The target is a DUF1987 domain-containing protein from Crocinitomix.

Target sequence: MDVITEGSKRTPKIRADFDDGIIEISGISLPENAYDYFLPLHELLDNYITNPRERTTLNFKMEYLNTGSALSVRNLILKLNNKLPKGTLDVNWFYELDDIDILETGQELASLFDNCTFQYIEVDEF

Starting nanobody, numbered sequentially along its chain: QVQLQESGGGLVQAGGSLRLSCAASGSTSPFNYMGWYRQAPGKQREFVAISLSKSTVYAGSVKGRFTISRDNAKNTVYLQMNSLEPEDTAVYYCNVNDGGTIYWGQGTQVTVSA

Co-folded model of the target and the binder:
């Protein structure tokens, strides 16, 4: 997988394998400007959606999201939901056992989309 | 603070070639994301080519004609532009993603005459 953006203690790691149609975002998301932080991924996805793989998988392994990051995540999923062929997008929302806030955030996001399979995947810890 | 300097632009006849360079300073680590973008008069900035840690991504309009490469020891990214067309006329910008902060160069003019 390519690393698009290195993470830190306060900002998520962004990785992708465009040959396999896999995008992964992980860690804690408290960037000073979430729009700018996710912009490189958005530009790469604009190119990817012109010739996408048969299936596209978007993995979120988020330990924490601030409000700006949740909006950026929403816009990321919305781009793929609206531009990919019907039935070809899988969104895997990972959450730690007992992290009700992360689970509920995923459930709220999933309610906004009509062209993806949204799954909630419990883990003991990240 | 990361600073970027493009070079290699100029005037060239259609069918010709140019090699752009972009040297990055202010970081001791190689960048995972280095890209070339262009902006023609009256148009929005568009991506041209992006070098990632393992792969490269090209805009459809330049694929097969342009090649992005990098020298991590020099923190430098290159754009070899072959078979240039008048439609490639633009200011070419490089950028890098350093831990989520995008740094842009000042741009270098490329003009392709018929």

All structures and binding outcomes here are computed, not measured.

Q: What happens when the binder's CDR2 takes the substitution Leu52 to His?

A: The modelled interface deteriorates sharply. Leucine lies against target Asp2 and Leu44, whereas the variant cannot be placed reliably. Histidine may be too polar beside Leu44. The starting design remains the template, the design on which each new variant is built.

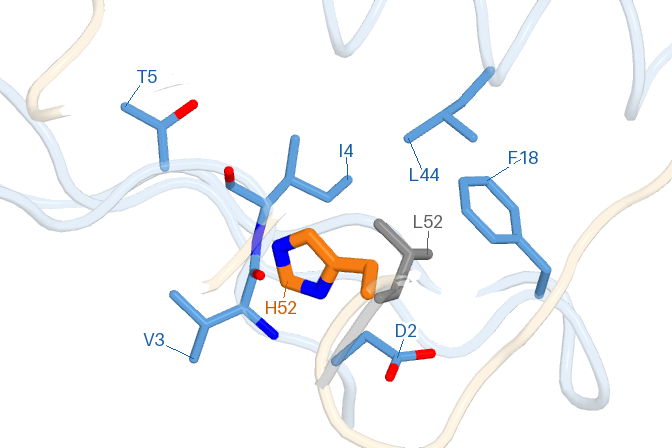
Leu52 to His is overlaid on the template's pose, with the old side chain gray, the new one orange and target residues, including Asp2, Ile4 and Leu44, blue. Each close-up shows one of several predicted models, with close polar atoms joined by dashes; a bond that most other predictions lack is treated as absent in the text.

Q: How does the binder fare with Tyr58 to Glu, also in CDR2?

A: It is far less likely to bind, by the model, so the template stays. Tyrosine only grazes target Asn47, yet the variant has no dependable placement. So faint a contact does not explain the loss.

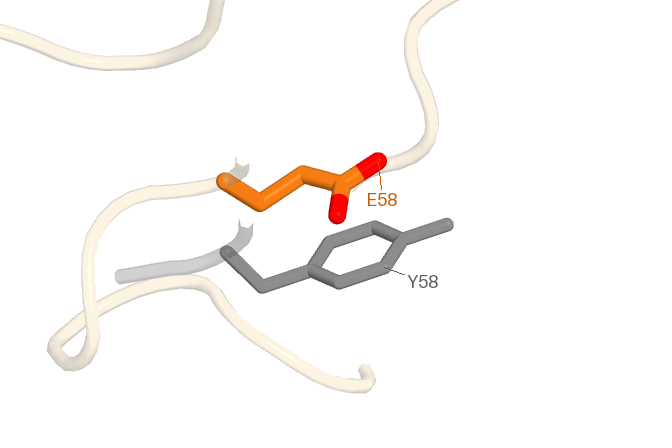
Tyr58 to Glu is shown, with no target residue near enough to draw.

Q: What does Asn32 to Ile do in the binder's CDR1?

A: The modelled interface deteriorates greatly, and Asn32 stays. Asparagine touches target Val3 and hydrogen-bonds to Glu6. Isoleucine has no polar group to offer there, which may be why its variant finds no convincing fit.

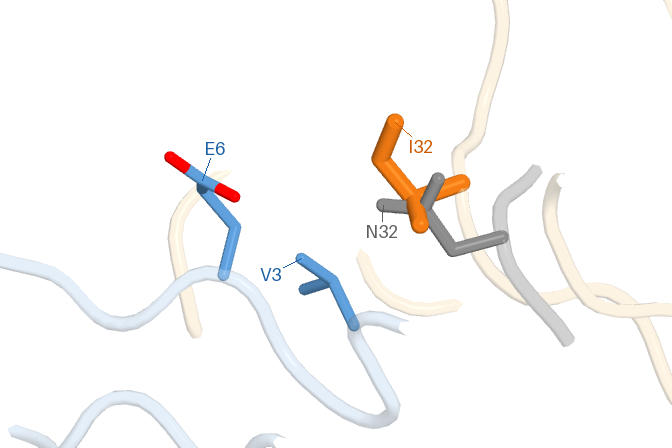
Asn32 to Ile appears beside target Val3 and Glu6.

Q: What follows from Val57 to Ala in the binder's CDR2?

A: By the model, binding becomes much less likely, and the template is unchanged. Valine rests on Leu44 and Asn47 of the target helix. With alanine the binder's position is uncertain, perhaps because a lone methyl group cannot cover that surface.

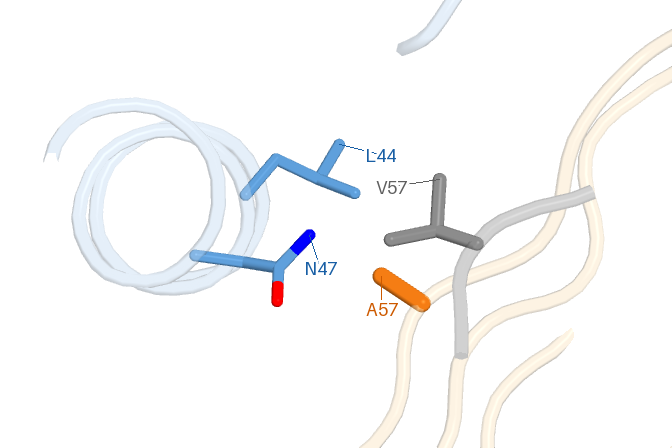
Val57 to Ala is drawn with target Leu44 and Asn47.

Q: And Ser55 to Tyr, in the same binder loop?

A: This variant is less likely to bind, by the model, and is set aside. Serine hydrogen-bonds to target Asp2 through both backbone and side chain. No reliable arrangement emerges with tyrosine, whose hydroxyl probably reaches too far to do the same job.

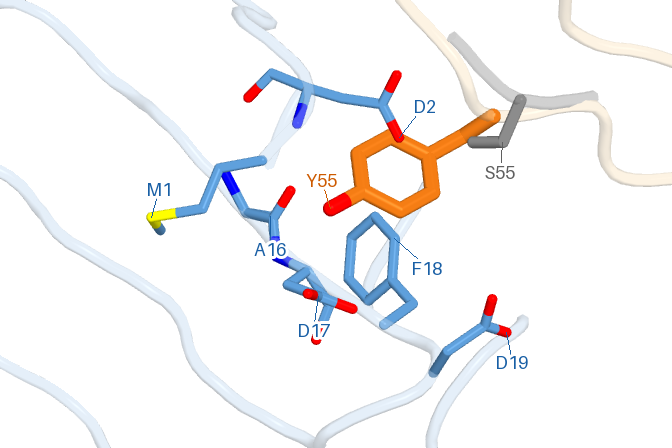
Ser55 to Tyr is overlaid on the template's pose near target Met1, Asp2 and Phe18.

Q: What is the effect of Tyr33 to Asp in the binder's CDR1?

A: The modelled interface deteriorates severely, so Tyr33 is retained. Its ring meets target Ile4, Pro40 and Leu44, while the variant has no clear placement. A short, charged side chain is probably a poor match for this hydrophobic patch.

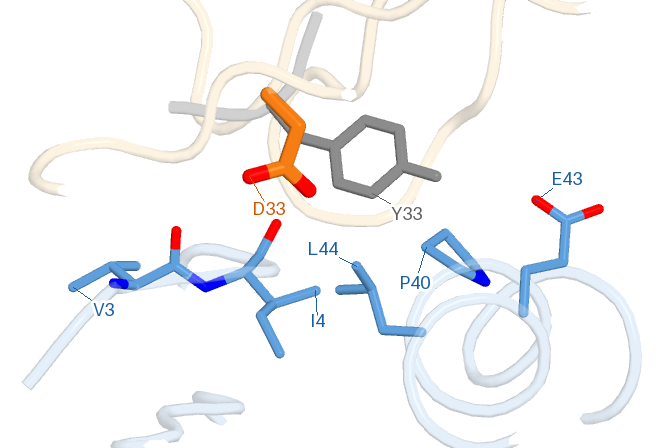
Tyr33 to Asp is overlaid on the template's pose beside target Ile4, Pro40 and Leu44.

Q: What if the binder combines Tyr33 to Trp, Leu52 to Asn and Tyr58 to Gln?

A: It becomes far less likely to bind, by the model, and none is kept. The original residues together touch target Asp2, Ile4, Pro40, Leu44 and, faintly, Asn47. The variant cannot be positioned with confidence. Disturbed hydrophobic packing is plausible, but no single substitution can be blamed.

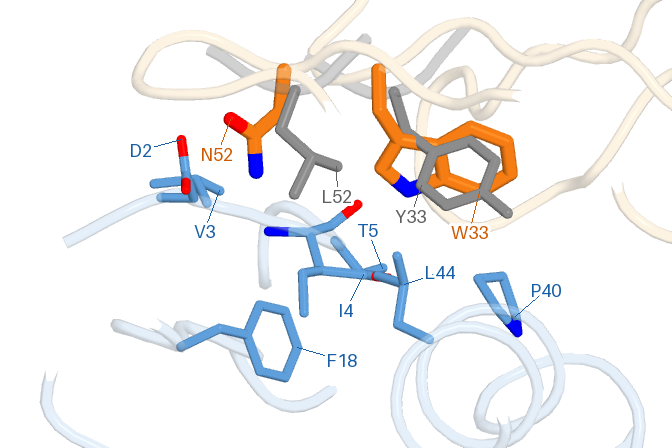
Tyr33 to Trp and Leu52 to Asn are overlaid on the template's pose near target Asp2, Ile4, Pro40 and Leu44.

Q: What does Asn97 to Tyr do in the binder's CDR3?

A: The modelled interface improves, and this variant becomes the template. Asparagine hydrogen-bonds to target Thr5 and the backbone of Ile4. Tyrosine instead lies against Ile4, Thr5 and Pro40 and hydrogen-bonds to the backbone of target Tyr37. Its ring seems to bridge the target's strand and helix while still offering a polar contact.

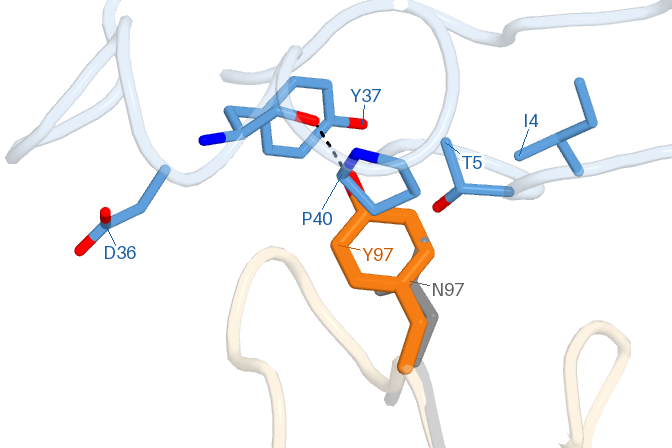
Asn97 to Tyr is shown among target Ile4, Thr5, Tyr37 and Pro40.

Q: How does the binder respond to Asn32 to Asp, Thr101 to Arg and Ile102 to Val together?

A: Binding is much less likely, by the model, so the template stands. In it, Asn32 touches target Val3, Thr101 has no lasting partner, and Ile102 meets target Leu39 and Pro40. The variant yields no trustworthy complex, and this comparison alone cannot separate the substitutions.

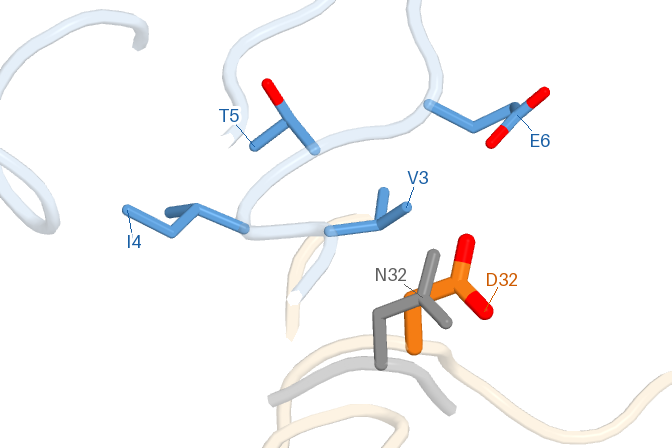
Asn32 to Asp is drawn with target Val3, Ile4, Thr5 and Glu6.

Q: What about the binder's Asn32 to Asp alone?

A: The variant is more likely to bind, by the model, and Asp32 joins the template. Aspartate keeps the contact with target Val3, although it puts a negative charge near Glu6.

Elsewhere, binder Tyr37, Phe47 and Ile102 gain contacts with target Leu39, Glu43 and Asp36, respectively. Binder Tyr33 leaves target Leu44, binder Phe47 leaves target Asn47, and binder Ser53 loses its hydrogen bond to the target's Val3 backbone. The benefit may come from this wider shift, since the local contacts do not explain it.

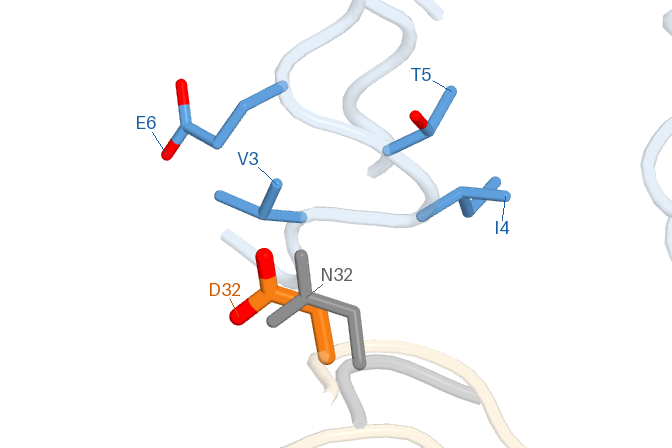
Asn32 to Asp appears alongside target Val3 through Glu6.

Q: What comes of Tyr97 to Gly in the binder's CDR3?

A: The modelled interface deteriorates steeply, and Tyr97 stays. Glycine holds none of the ring's contacts with target Ile4, Thr5, Tyr37 and Pro40, presumably leaving a gap. Binder Asp32 moves from target Val3 to Glu6, apparently without making up the loss.

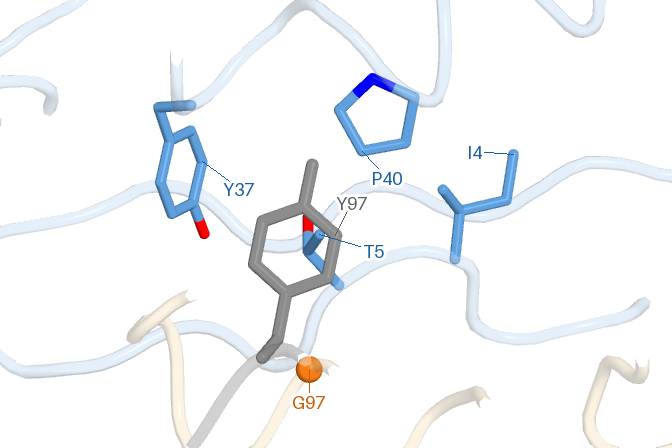
Tyr97 to Gly is shown with target Ile4, Thr5, Tyr37 and Pro40.

Q: How do Asp32 to Met, Ile50 to Tyr and Val57 to Gln jointly affect the binder?

A: They make it far less likely to bind, by the model, and are dropped. In the template, Asp32 touches target Val3, Ile50 and Val57 share target Leu44, and Val57 also reaches target Asn47. The variant's placement is unresolved. Larger side chains may crowd the helix, though their individual effects are unknown.

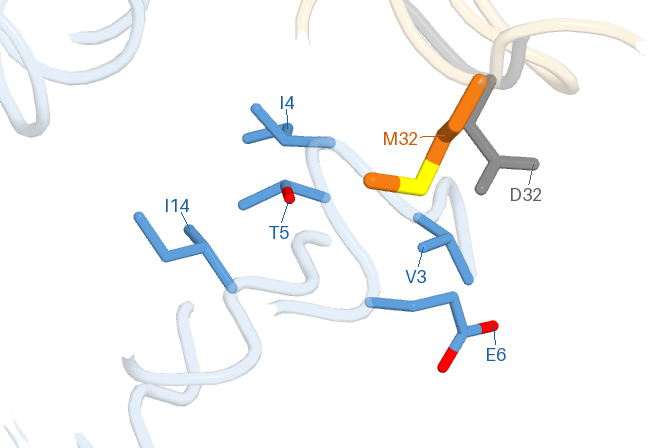
Asp32 to Met is overlaid on the template's pose near target Val3, Glu6 and Ile14.

Q: What happens with Gly100 to Ser in the binder's CDR3?

A: A large deterioration of the modelled interface follows, so glycine remains. Its backbone hydrogen-bonds to target Thr11, whereas the serine variant has no reliable fit. The loop may need a conformation, or a close approach, that only glycine readily allows.

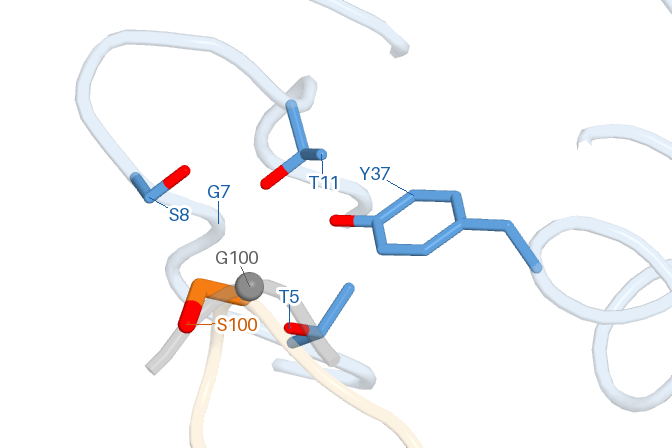
Gly100 to Ser is overlaid on the template's pose beside target Gly7, Ser8 and Thr11.

Q: And Ile102 to His, further along that binder loop?

A: By the model, this variant is much less likely to bind, and it is not adopted. Isoleucine touches target Asp36 and Pro40, but histidine keeps only Pro40. Binder Tyr37, Phe47 and Ile50 also lose packing against the helix, despite new hydrogen bonds from binder Tyr37 and Ser53. A polar ring may sit less snugly here than an aliphatic side chain.

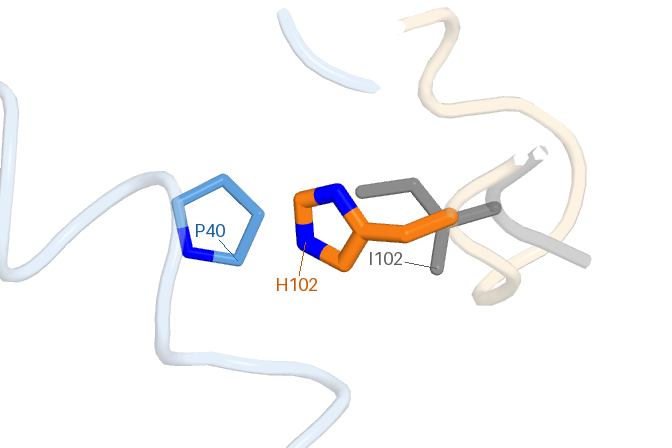
Ile102 to His is shown at target Pro40, with the template overlaid on the variant's pose.

Q: What does the binder's Thr101 to Arg do by itself?

A: It improves the modelled interface and enters the template. Threonine has no steady partner, while the long, positively charged arginine reaches target Glu32 in a salt bridge, the likely source of the gain.

This template differs from the earlier variant carrying Asp32, Arg101 and Val102 only in keeping Ile102. That points to valine as the liability in that setting.

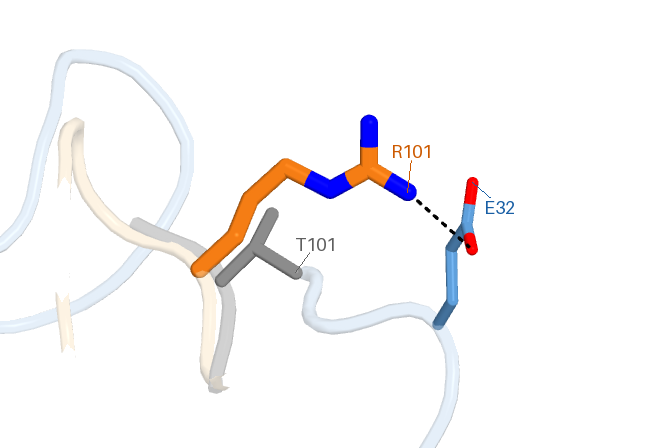
Thr101 to Arg is drawn with target Glu32.

Q: What if the binder takes Leu52 to Tyr, Gly100 to Ser and Ile102 to Val?

A: The modelled interface deteriorates sharply, leaving the template unchanged. There, Leu52 meets target Asp2, Ile4 and Leu44, the Gly100 backbone hydrogen-bonds to target Gly7 and Thr11, and Ile102 touches target Asp36 and Pro40. The variant cannot be placed dependably. Earlier comparisons make both Ser100 and Val102 suspects.

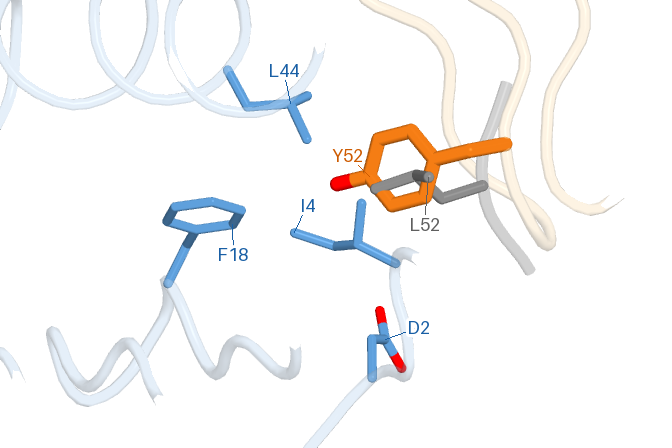
Leu52 to Tyr appears among target Asp2, Ile4, Phe18 and Leu44.

Q: What if the binder takes Leu52 to Tyr, Tyr97 to Asn and Ile102 to Val?

A: It is more likely to bind, by the model, and all three pass into the template. Tyr52 keeps leucine's contacts with target Asp2, Ile4 and Leu44. Asn97 touches only target Tyr37, and Val102 only target Asp36.

Binder Asp32 shifts from target Val3 to Thr5 and Glu6, hydrogen-bonding to the Glu6 backbone. Binder Ile50 leaves target Leu44, and binder Lys54 loses its backbone hydrogen bond to target Asp2. The interface seems to settle differently as a whole, and this variant gives no substitution sole credit.

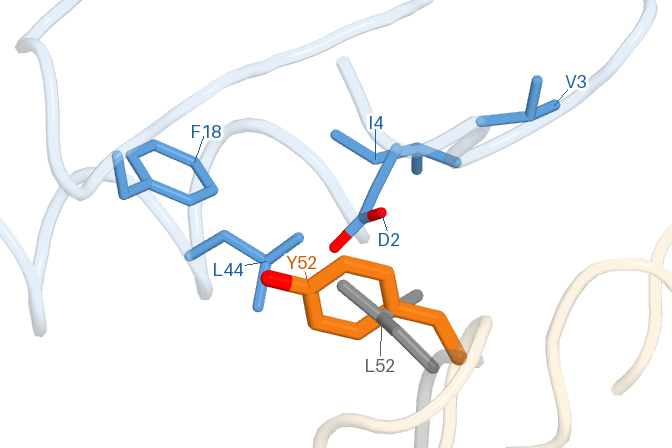
Leu52 to Tyr is shown with target Asp2, Val3, Ile4, Phe18 and Leu44.

Q: What is the effect of Tyr52 to Leu in the binder's CDR2?

A: The modelled interface deteriorates, so Tyr52 stays. Both side chains touch target Asp2, Ile4 and Leu44, and with leucine, binder Asp32 and Ser55 even gain hydrogen bonds to target Thr5 and Asp2. The contacts leave the preference unexplained, though the broader ring may cover the patch better.

This variant does have a defined placement, unlike the earlier one with Asp32, Arg101 and Val102 that differs only in carrying Tyr97. Val102 therefore seems more compatible with Asn97.

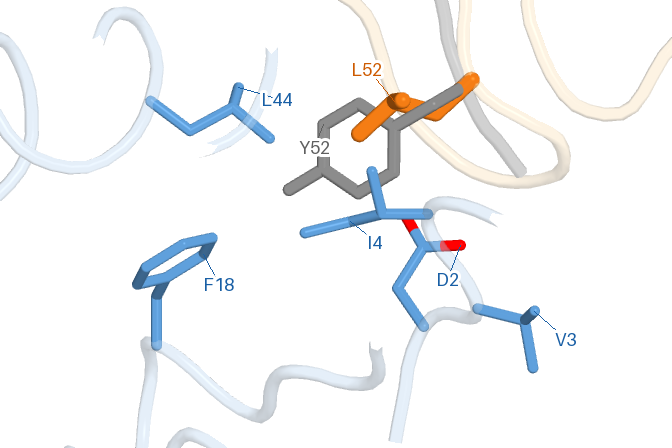
Tyr52 to Leu is drawn beside target Asp2, Ile4 and Leu44.

The best design overall carries Asn32 to Asp, Leu52 to Tyr, Thr101 to Arg and Ile102 to Val, with position 97 back at asparagine. By the model, it is far more likely to bind than the starting nanobody, and its interface is predicted with confidence.

Final sequence: QVQLQESGGGLVQAGGSLRLSCAASGSTSPFDYMGWYRQAPGKQREFVAISYSKSTVYAGSVKGRFTISRDNAKNTVYLQMNSLEPEDTAVYYCNVNDGGRVYWGQGTQVTVSA

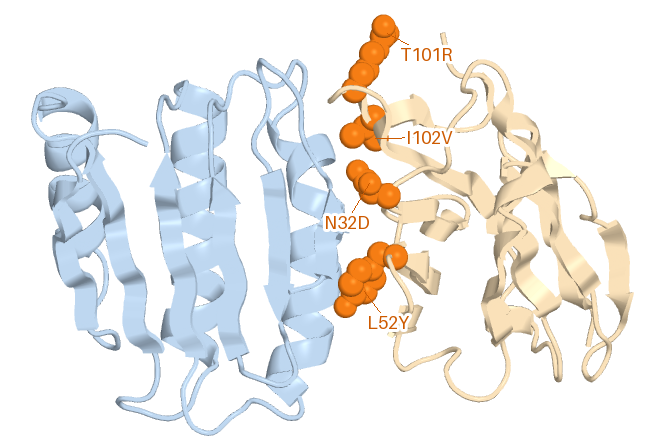
The whole final complex shows the target in pale blue and the binder in pale orange, with side chains that differ from the start as orange spheres.

The predictions favor a binder that covers the target's hydrophobic patch at Ile4, Pro40 and Leu44, using aromatic side chains at binder positions 33 and 52 and branched aliphatic ones at 50 and 57. The binder's framework residues Tyr37, Phe47 and Trp104 extend that cover to target Asp36, Leu39 and Glu43. Around it, the predictions favor binder Asp32 against target Thr5 and Glu6, small polar residues at 53 and 55 near target Asp2, glycine at 100, and Arg101 paired with target Glu32.

Binder positions 97 and 102 are best chosen together: Tyr97 with Ile102, or Asn97 with Val102 alongside Tyr52. The predictions argue against charge at 33, isoleucine at 32, histidine at 52 or 102, tyrosine at 55, glutamate at 58 and serine at 100, and against trimming 57 to alanine or 97 to glycine.